Antibody variants against the enamine deaminase RidA

The target is the enamine deaminase RidA from Nocardiaceae: MSITAANVNGIADAQSPYPAYVQDQQNIYVSGQVAFDDDGNIVGEGDPAKQTEVAIDRLARVLAAAGSDLDHVVSTTVYLTSADFGSEMNRVWRKKFGQHRPARATVIAGLLDDRLMVEITAIAVAFTKDSE

The starting antibody Fv, numbered sequentially along each chain, is: VH: EVQLVQSGAEVKKPGSSVKVSCKASGGNFNIYAFSWVRQAPGQGLEWMGGILFASGKTNYAQKFQGRVTITADESTSTAYMELSSLRSEDTAVYYCARMAFGVSSSSDSSISWGQGTLVTVSS VL: NFMLTQPHSVSESPGKTVTISCTRSSGSISNHYIYWYQQRPGSAPTTVIYRDSNRPSGVPDRFSGSIDSSSNSASLTISGLKTEDEADYYCQSINRPSIISVFGGGTKLTVL

Computed backbone of the complex, before any changes:
């Protein structure tokens, strides 16, 4: 039984100090996602809805590579740089997760670049259709 | 709405190779998987293989293993399928199909199909 | 390895309901998502059901998909049949994450 760590195109590479995700059996631990394009440029400056959209789209991409999807996210942490961004973040969140409601902590924290407004970490289970 | 546009029809000699392209327009391409599916005249649909953009991982149907190569160019949103050592029974319409992968089931994400590319293998 | 078996053909009158079966030969039908495609002559397939029971935008609600674990099968049901529903219909099982998949042999629907 092994723990695997994986990079994902446009998310993490061999130079990154962390992988896109780590998988231990059925559990997938996704590194924090922020609003980067594939070249590592920040998108959606000043726009917390756009940054939430991009962060969740990057989360979905990592989950796809790991054999999972947003329906199988069980736990999340959302870091906002201001409480003022909560309503826009929630609006995009509802659109992206649909009927699925993963557990969530939402906290106010500084991020490593002043232009970043939202960061999302997640724990998911590997996609199988076995009983659900 | 995503649209898939495939390269044009080809006529090939036995023993040669063909490479079919499938360009996607619209949408975020980083969360997609592409499949190649063929249909010989009067026959059903046959899965050949596919690729996940996010990981670059490919899988092929056993029947085509060793003869098919599927690749993708994320910068141009284009998937490719190359089939080598062509025989007359490889005459078929070749389709690409794209599915979103990783998104919620409540998203309006369905499999989109290209228009098909006729490949005729004759001497 | 497994097969998906569909009836070769089905027919029914306009306004009636038809069900097309898709039976998996080994392993559980419930382990992977089932997709259904409509193909008219000379045209590319179009998706009518994705992920077992979901309809893409533009597909009428008279199309429905279901899974029956006890018979190890999926079903496409078309109610209120119209003449434009005459087509070939294919089921497909897609393994995730490998995207390895299998198509059923196809069913020709005739609307008489």
């Amino acid at each position: 039984m092994s723990i695997t760590a994986a990079n994902v195109n446009g998310i993490a590479d061999a130079q990154s100090p962390y992988p896109a995700y780590v998988q231990d059996q059925q559990n997938i631990y996704v590194s924090g996602q922020v609003a980067f394009d594939d070249d590592g440029n920040i998108v959606g400056e000043g726009d917390p809805a756009k940054q939430t959209e991009v962060a969740i789209d990057r989360l979905a991409r990592v989950l796809a590579a790991a054999g999972s999807d947003l329906d199988h996210v069980v736990s999340t942490t959302v870091y906002l740089t201001s409480a003022d961004f909560g309503s826009e973040m929630n609006r995009v969140w509802r659109k992206k997760f649909g009927q699925h409601r993963p557990a969530r902590a939402t906290v106010i924290a500084g991020l490593l670049d002043d232009r970043l407004m939202v960061e999302i970490t997640a724990i998911a289970v590997a996609f199988t259709k076995d009983s659900e | 709405e995503v649209q898939l546009v495939q390269s044009g029809a080809e006529v090939k000699k036995p023993g040669s190779s063909v490479k079919v392209s499938c360009k996607a327009s619209g949408g975020n391409f980083n969360i997609y998987a592409f499949s190649w599916v063929r249909q010989a005249p009067g026959q059903g649909l046959e899965w050949m293989g596919g690729i996940l953009f996010a990981s670059g991982k490919t899988n092929y149907a056993q029947k085509f293993q060793g003869r098919v190569t599927i690749t993708a160019d994320e910068s141009t949103s284009t998937a490719y399928m190359e089939l080598s050592s062509l025989r007359s029974e490889d005459t078929a319409v070749y389709y690409c199909a794209r599915m979103a992968f990783g998104v919620s089931s409540s998203s309006d994400s369905s499999i989109s199909w290209g228009q098909g590319t006729l490949v005729t293998v004759s001497s | 390895n497994f097969m998906l078996t569909q009836p070769h053909s089905v027919s029914e009158s306009p306004g009636k309901t038809v069900t097309i079966s898709c039976t998996r030969s080994s392993g559980s039908i419930s382990n992977h998502y089932i997709y259904w495609y409509q193909q008219r002559p000379g045209s590319a397939p179009t998706t009518v059901i994705y992920r077992d029971s979901n309809r893409p935008s533009g597909v009428p609600d008279r199309f429905s998909g279901s899974i029956d674990s006890s018979s190890n099968s999926a079903s496409l049901t078309i109610s209120g049949l119209k003449t434009e529903d005459e087509a070939d219909y294919y089921c497909q099982s897609i393994n995730r994450p490998s995207i390895i998949s299998v198509f059923g042999g196809g069913t020709k629907l005739t609307v008489l």

Every structure and every change in binding described here is predicted, and none is measured.

What does heavy-chain S105→R do to the starting design?

Prediction: binding is reduced. In CDR-H3, S105 hydrogen-bonds to target D71 through both its backbone and its side chain. The arginine variant cannot be placed reliably, so its contacts are unknown. Although arginine complements aspartate in charge, this spot probably suits a short hydroxyl side chain better.

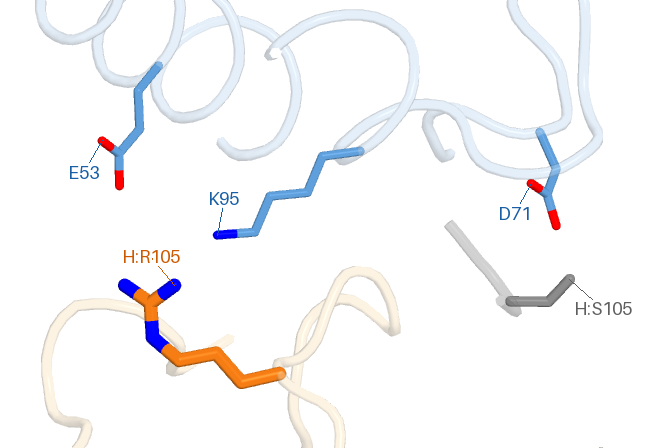
Heavy-chain S105→R is overlaid on the starting pose, with the old side chain gray, the new one orange, and target E53, D71 and K95 blue. Here and below, any dashes link polar atoms that lie close in one sampled model; the text follows the consensus of the predictions, so the two can differ.

How does light-chain S30→Q compare with the start?

Prediction: binding is reduced. This CDR-L1 serine only grazes target K129 and D130, and the glutamine variant has no dependable pose. Such faint contacts do not explain the loss.

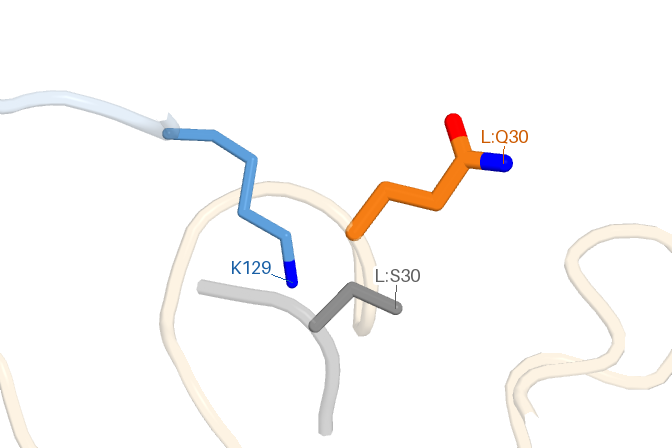
Light-chain S30→Q is shown with target K129.

What happens with heavy-chain F101→N?

Prediction: binding is reduced, and the start remains the running best. F101 in CDR-H3 rests against target A64. How the variant would sit is uncertain, but a small polar amide is plausibly a poorer partner than a phenyl ring for alanine's methyl group.

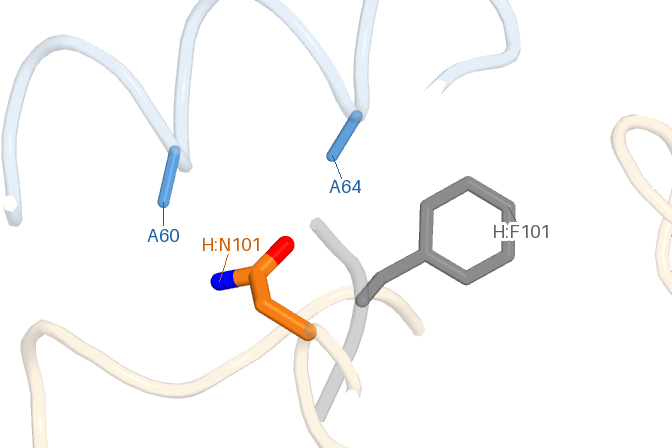
Heavy-chain F101→N is shown with target A60 and A64.

What is the effect of light-chain P97→R?

Prediction: binding is greatly improved, and this variant becomes the running best. The CDR-L3 proline lies against target G67. Arginine keeps that contact and adds a hydrogen bond to the backbone of target F127, which proline cannot donate. A long donor reaching exposed backbone is a likely source of the gain.

The wider interface adjusts too. Heavy-chain S104 and S106 gain hydrogen bonds to the backbones of target F97 and Q99, respectively, and light-chain Y33 trades contact with target F127 for a hydrogen bond to target D69. Heavy-chain F101 eases off target A64, and light-chain H32 loses its backbone bond to target K129.

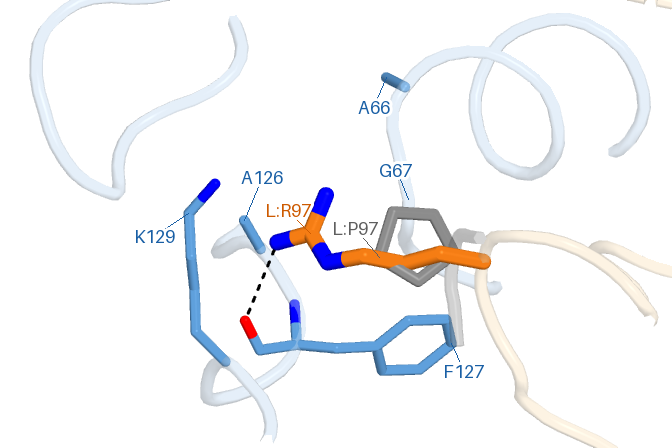
Light-chain P97→R is shown with target A66, G67, A126, F127 and K129.

With light-chain R97 carried forward, what does light-chain N31→D do?

Prediction: binding is greatly reduced. N31 in CDR-L1 sits at the fringe of target K129, D130 and S131, and the aspartate variant yields no trustworthy pose. Repulsion from target D130 may contribute, though any such cost could depend on the rest of the design.

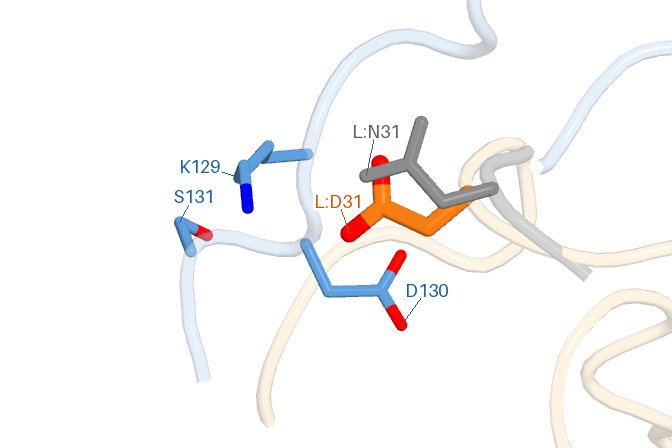
Light-chain N31→D is overlaid on the earlier pose beside target K129, D130 and S131.

How does light-chain R96→M fare?

Prediction: binding is reduced. Both side chains at this CDR-L3 position lie against target F127. With methionine, however, light-chain R97 loses its bond to the F127 backbone, light-chain Y33 loses its bond to target D69, and heavy-chain A54 leaves target R61. Some starting contacts with target A64 and K129 return, without making up the difference. Arginine's charged head may help organize its neighbors in a way that a nonpolar chain cannot.

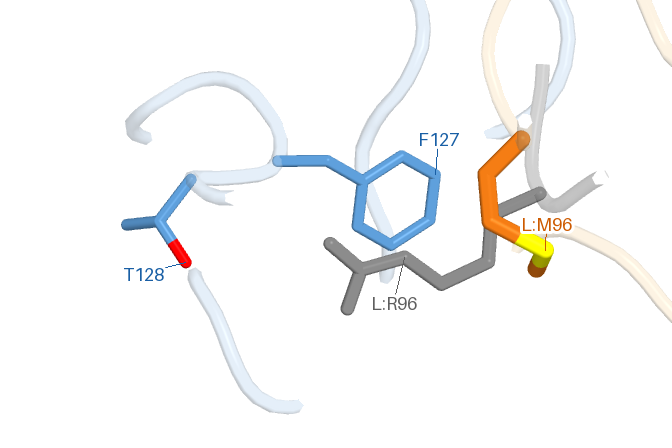
Light-chain R96→M is shown with target F127 and T128.

What follows from heavy-chain N30→G + heavy-chain S55→N + light-chain N31→D?

Prediction: binding is improved, and all three mutations enter the running best. Heavy-chain N30 in CDR-H1 has no stable target contact, while glycine there brushes target R61. In CDR-H2, S55 only skims target N9 and A65, whereas the larger asparagine settles against A65. Light-chain D31 goes from the asparagine's faint contacts to lying near the like-charged target D130. Elsewhere, heavy-chain I31 gains contact with target A60, and heavy-chain S106 loses its bond to target Q99.

Since light-chain N31→D is strongly unfavorable alone, the heavy-chain mutations may offset it or change its surroundings. Neither can be credited individually.

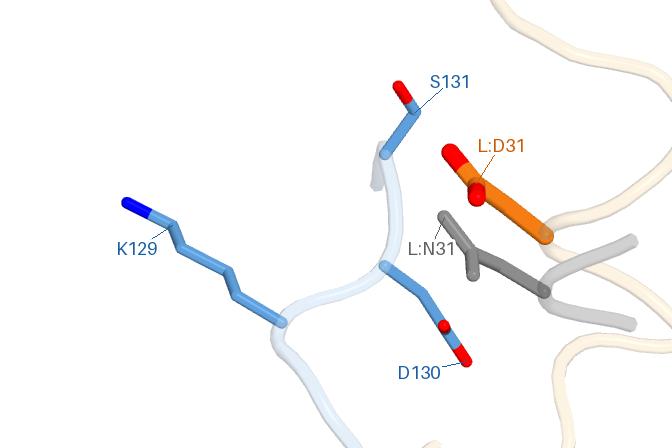
Light-chain N31→D is shown with target K129, D130 and S131.

What does heavy-chain A54→N + light-chain I100→D do to this running best?

Prediction: binding is sharply reduced. A54 in CDR-H2 nestles against target R61 and A65 and shares a backbone-to-backbone hydrogen bond with target N9. I100 in CDR-L3 makes no lasting target contact. The variant's placement is unresolved. Asparagine might crowd the alanine's site, or aspartate might unsettle CDR-L3, and the two effects cannot be separated.

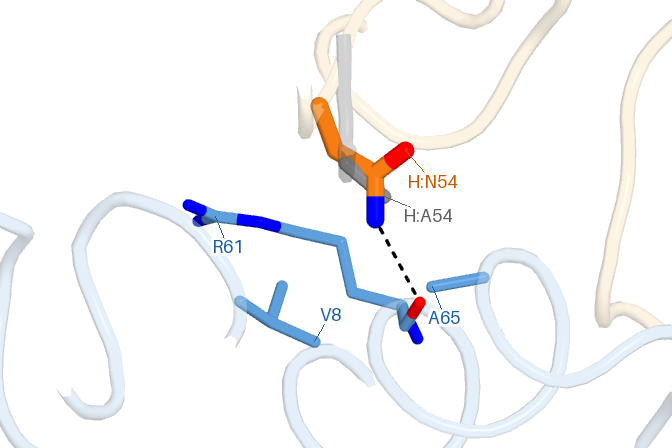
Heavy-chain A54→N is shown with target V8, R61 and A65.

What about heavy-chain I31→R?

Prediction: binding is greatly reduced. The CDR-H1 isoleucine covers target A60 and R61, while arginine keeps only A60, and the antibody shifts. Heavy-chain N28 now meets target D57, heavy-chain E74 forms a salt bridge with target R61, and light-chain S30 bonds to target K129. Light-chain D31 also moves clear of target D130. But heavy-chain G102 loses its backbone bond with target L70, and heavy-chain S105 loses a hydrogen bond to target D71. A long positive side chain beside target R61 may force a shift that costs CDR-H3 more than is gained elsewhere.

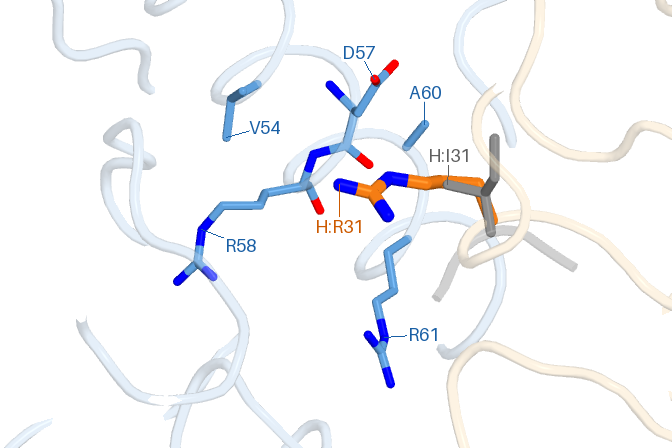
Heavy-chain I31→R is shown with target V54, D57, R58, A60 and R61.

How does heavy-chain G30→Q + heavy-chain N55→M compare with the running best?

Prediction: binding is reduced by a wide margin. Where glycine hardly reaches target R61, glutamine presses against target D38 and R61 and hydrogen-bonds to both. Methionine keeps the asparagine's contact with target A65, and heavy-chain S106 regains its bond to target Q99. Meanwhile, heavy-chain F53 loses its backbone bond to target N9, and heavy-chain A54 comes off target A65. Disturbed seating of CDR-H2 may outweigh the added contacts, but either mutation could be responsible.

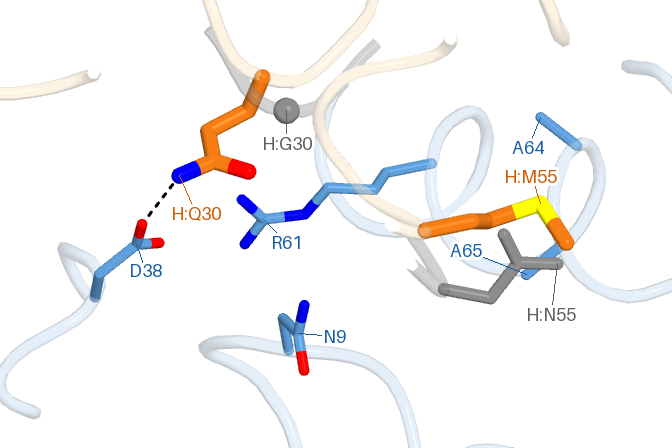
Heavy-chain G30→Q + heavy-chain N55→M is shown with target N9, D38, R61, A64 and A65.

What does heavy-chain A54→R do?

Prediction: binding is greatly reduced. Alanine fits against target R61 and A65 with its backbone bonded to target N9, and no reliable pose emerges with arginine. The site probably has room only for a small side chain, a reading that also fits the earlier variant with asparagine here.

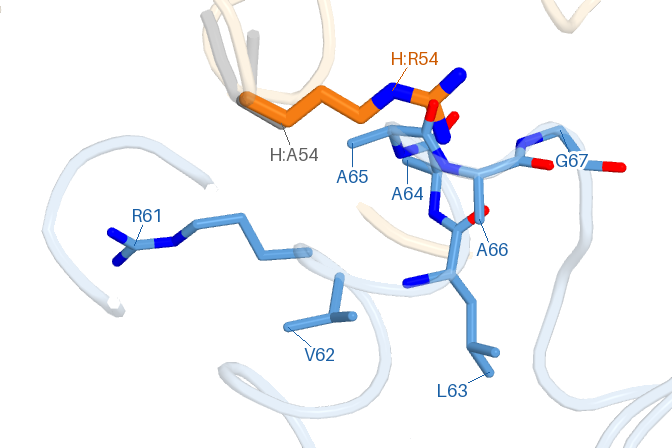
Heavy-chain A54→R is overlaid on the earlier pose beside target residues R61 through G67.

What is the result of heavy-chain F101→L + light-chain H32→Q?

Prediction: binding is improved, and both mutations are carried forward. In the running best, heavy-chain F101 only grazes target A60 and A64, whereas leucine sits against A64. Unlike the asparagine tried earlier, leucine keeps this position nonpolar.

In CDR-L1, H32 brushes target D130, and glutamine makes similarly faint contact with target K129, D130 and S131. Its neighbors engage more closely. Light-chain S30 bonds through its backbone to target K129, and light-chain Y33 leans on that lysine. Light-chain D31 exchanges its like-charge approach to target D130 for a backbone-to-backbone hydrogen bond. Heavy-chain A54 loses contact with target R61. The gain could come from either mutation or both.

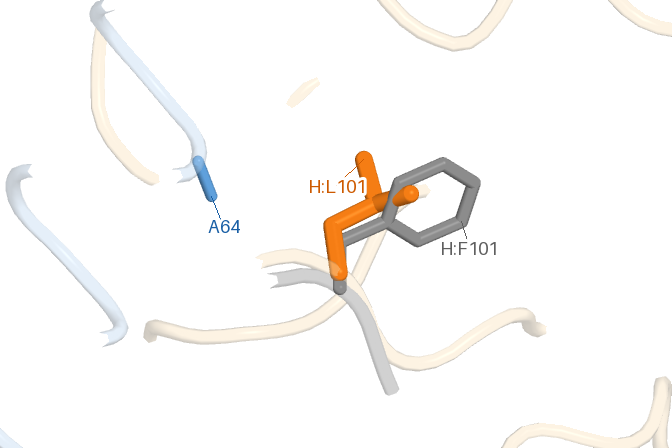
Heavy-chain F101→L is shown with target A64.

How does light-chain R96→K fare?

Prediction: binding is reduced. By now R96 forms salt bridges with target D69 and D130, lies against target F127 and D130, and bonds to D130 through its backbone. Lysine retains only the F127 contact. Heavy-chain L101 also loses its contact with target A64, light-chain D31 its bond with target D130, and light-chain Y33 its contact with target K129. Together with the methionine result, this suggests that neither length nor charge is enough, and that arginine's broad guanidinium group matters.

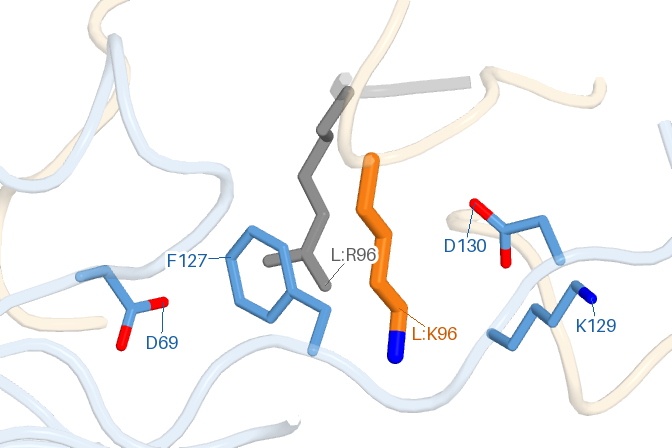
Light-chain R96→K is shown with target D69, F127, K129 and D130.

What happens with light-chain R97→A?

Prediction: binding is reduced. R97 rests on target G67 and D130 and hydrogen-bonds to the backbones of target F127 and D130, all of which alanine scarcely reaches. Light-chain D31 loses its backbone bond with target D130, and light-chain N95 moves its hydrogen bond from the backbone of target S131 to that of D130. Like the original proline, alanine seems to lack the reach and donor groups that suit this position.

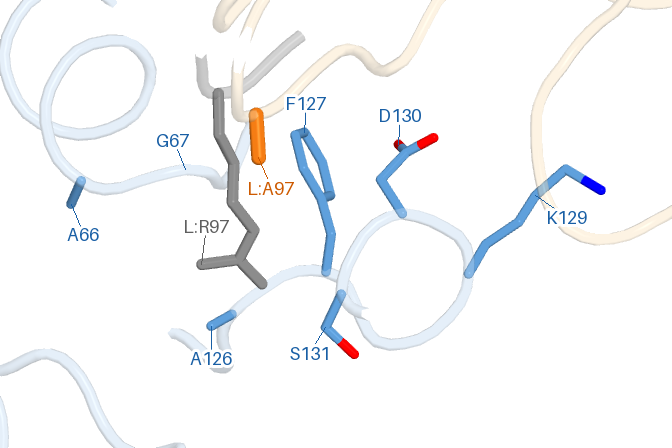
Light-chain R97→A is shown with target residues including G67, F127, D130 and S131.

What is the effect of heavy-chain F53→I?

Prediction: binding is improved, and the mutation joins the running best. F53 in CDR-H2 bonds through its backbone to target N9, while isoleucine makes only glancing contact with target N9 and R61. Next door, heavy-chain A54 regains its contact with target R61. The smaller side chain may let the loop settle, though the contacts at position 53 itself do not explain the gain.

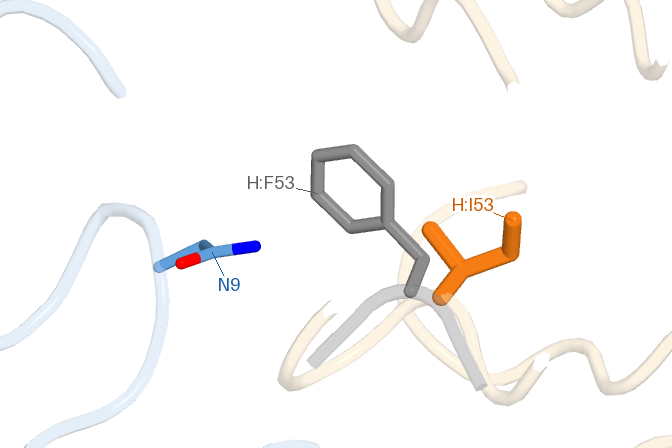
Heavy-chain F53→I is shown with target N9.

The best design overall carries heavy-chain N30→G + F53→I + S55→N + F101→L and light-chain N31→D + H32→Q + P97→R. Its predicted binding is greatly improved over the start, and its interface is modelled with confidence. Its sequence is: VH: EVQLVQSGAEVKKPGSSVKVSCKASGGNFGIYAFSWVRQAPGQGLEWMGGILIANGKTNYAQKFQGRVTITADESTSTAYMELSSLRSEDTAVYYCARMALGVSSSSDSSISWGQGTLVTVSS VL: NFMLTQPHSVSESPGKTVTISCTRSSGSISDQYIYWYQQRPGSAPTTVIYRDSNRPSGVPDRFSGSIDSSSNSASLTISGLKTEDEADYYCQSINRRSIISVFGGGTKLTVL

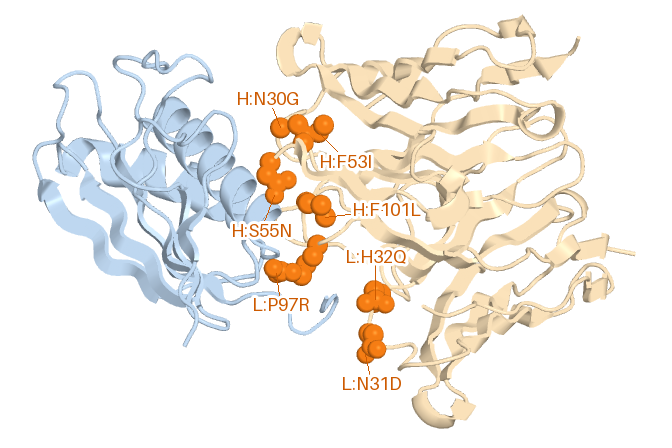
The final complex is shown with the target pale blue, the antibody pale orange, and the side chains that differ from the start as orange spheres.

On the light chain, the predictions favor arginine at both 96 and 97. In the final model, R96 lies against target F127 and forms a salt bridge with target D130. R97 rests on target G67 and D130 and hydrogen-bonds to target backbone, here at A66, although its partner varies between designs. CDR-L1 supports them along target K129 and D130, largely through backbone bonds.

On the heavy chain, the predictions favor modest, mostly nonpolar side chains against the target helix bearing A60, R61, A64 and A65. That means isoleucine at 31, a small alanine at 54 with isoleucine beside it at 53, and a hydrophobic residue at 101. Heavy-chain G30, N55 and L101 and light-chain Q32 are supported only in combinations. In CDR-H3, G102, S104 and S105 supply close hydrogen bonds to target L70, D71 and F97, and appear worth preserving.

The predictions disfavor arginine at heavy-chain 31, 54 or 105, asparagine at heavy-chain 101, glutamine at light-chain 30, and replacing either CDR-L3 arginine. Aspartate at light-chain 31 is unfavorable when introduced alone, even though the best design contains it. Added contacts do not ensure better predicted binding when CDR-H2 or CDR-H3 loses its existing hold.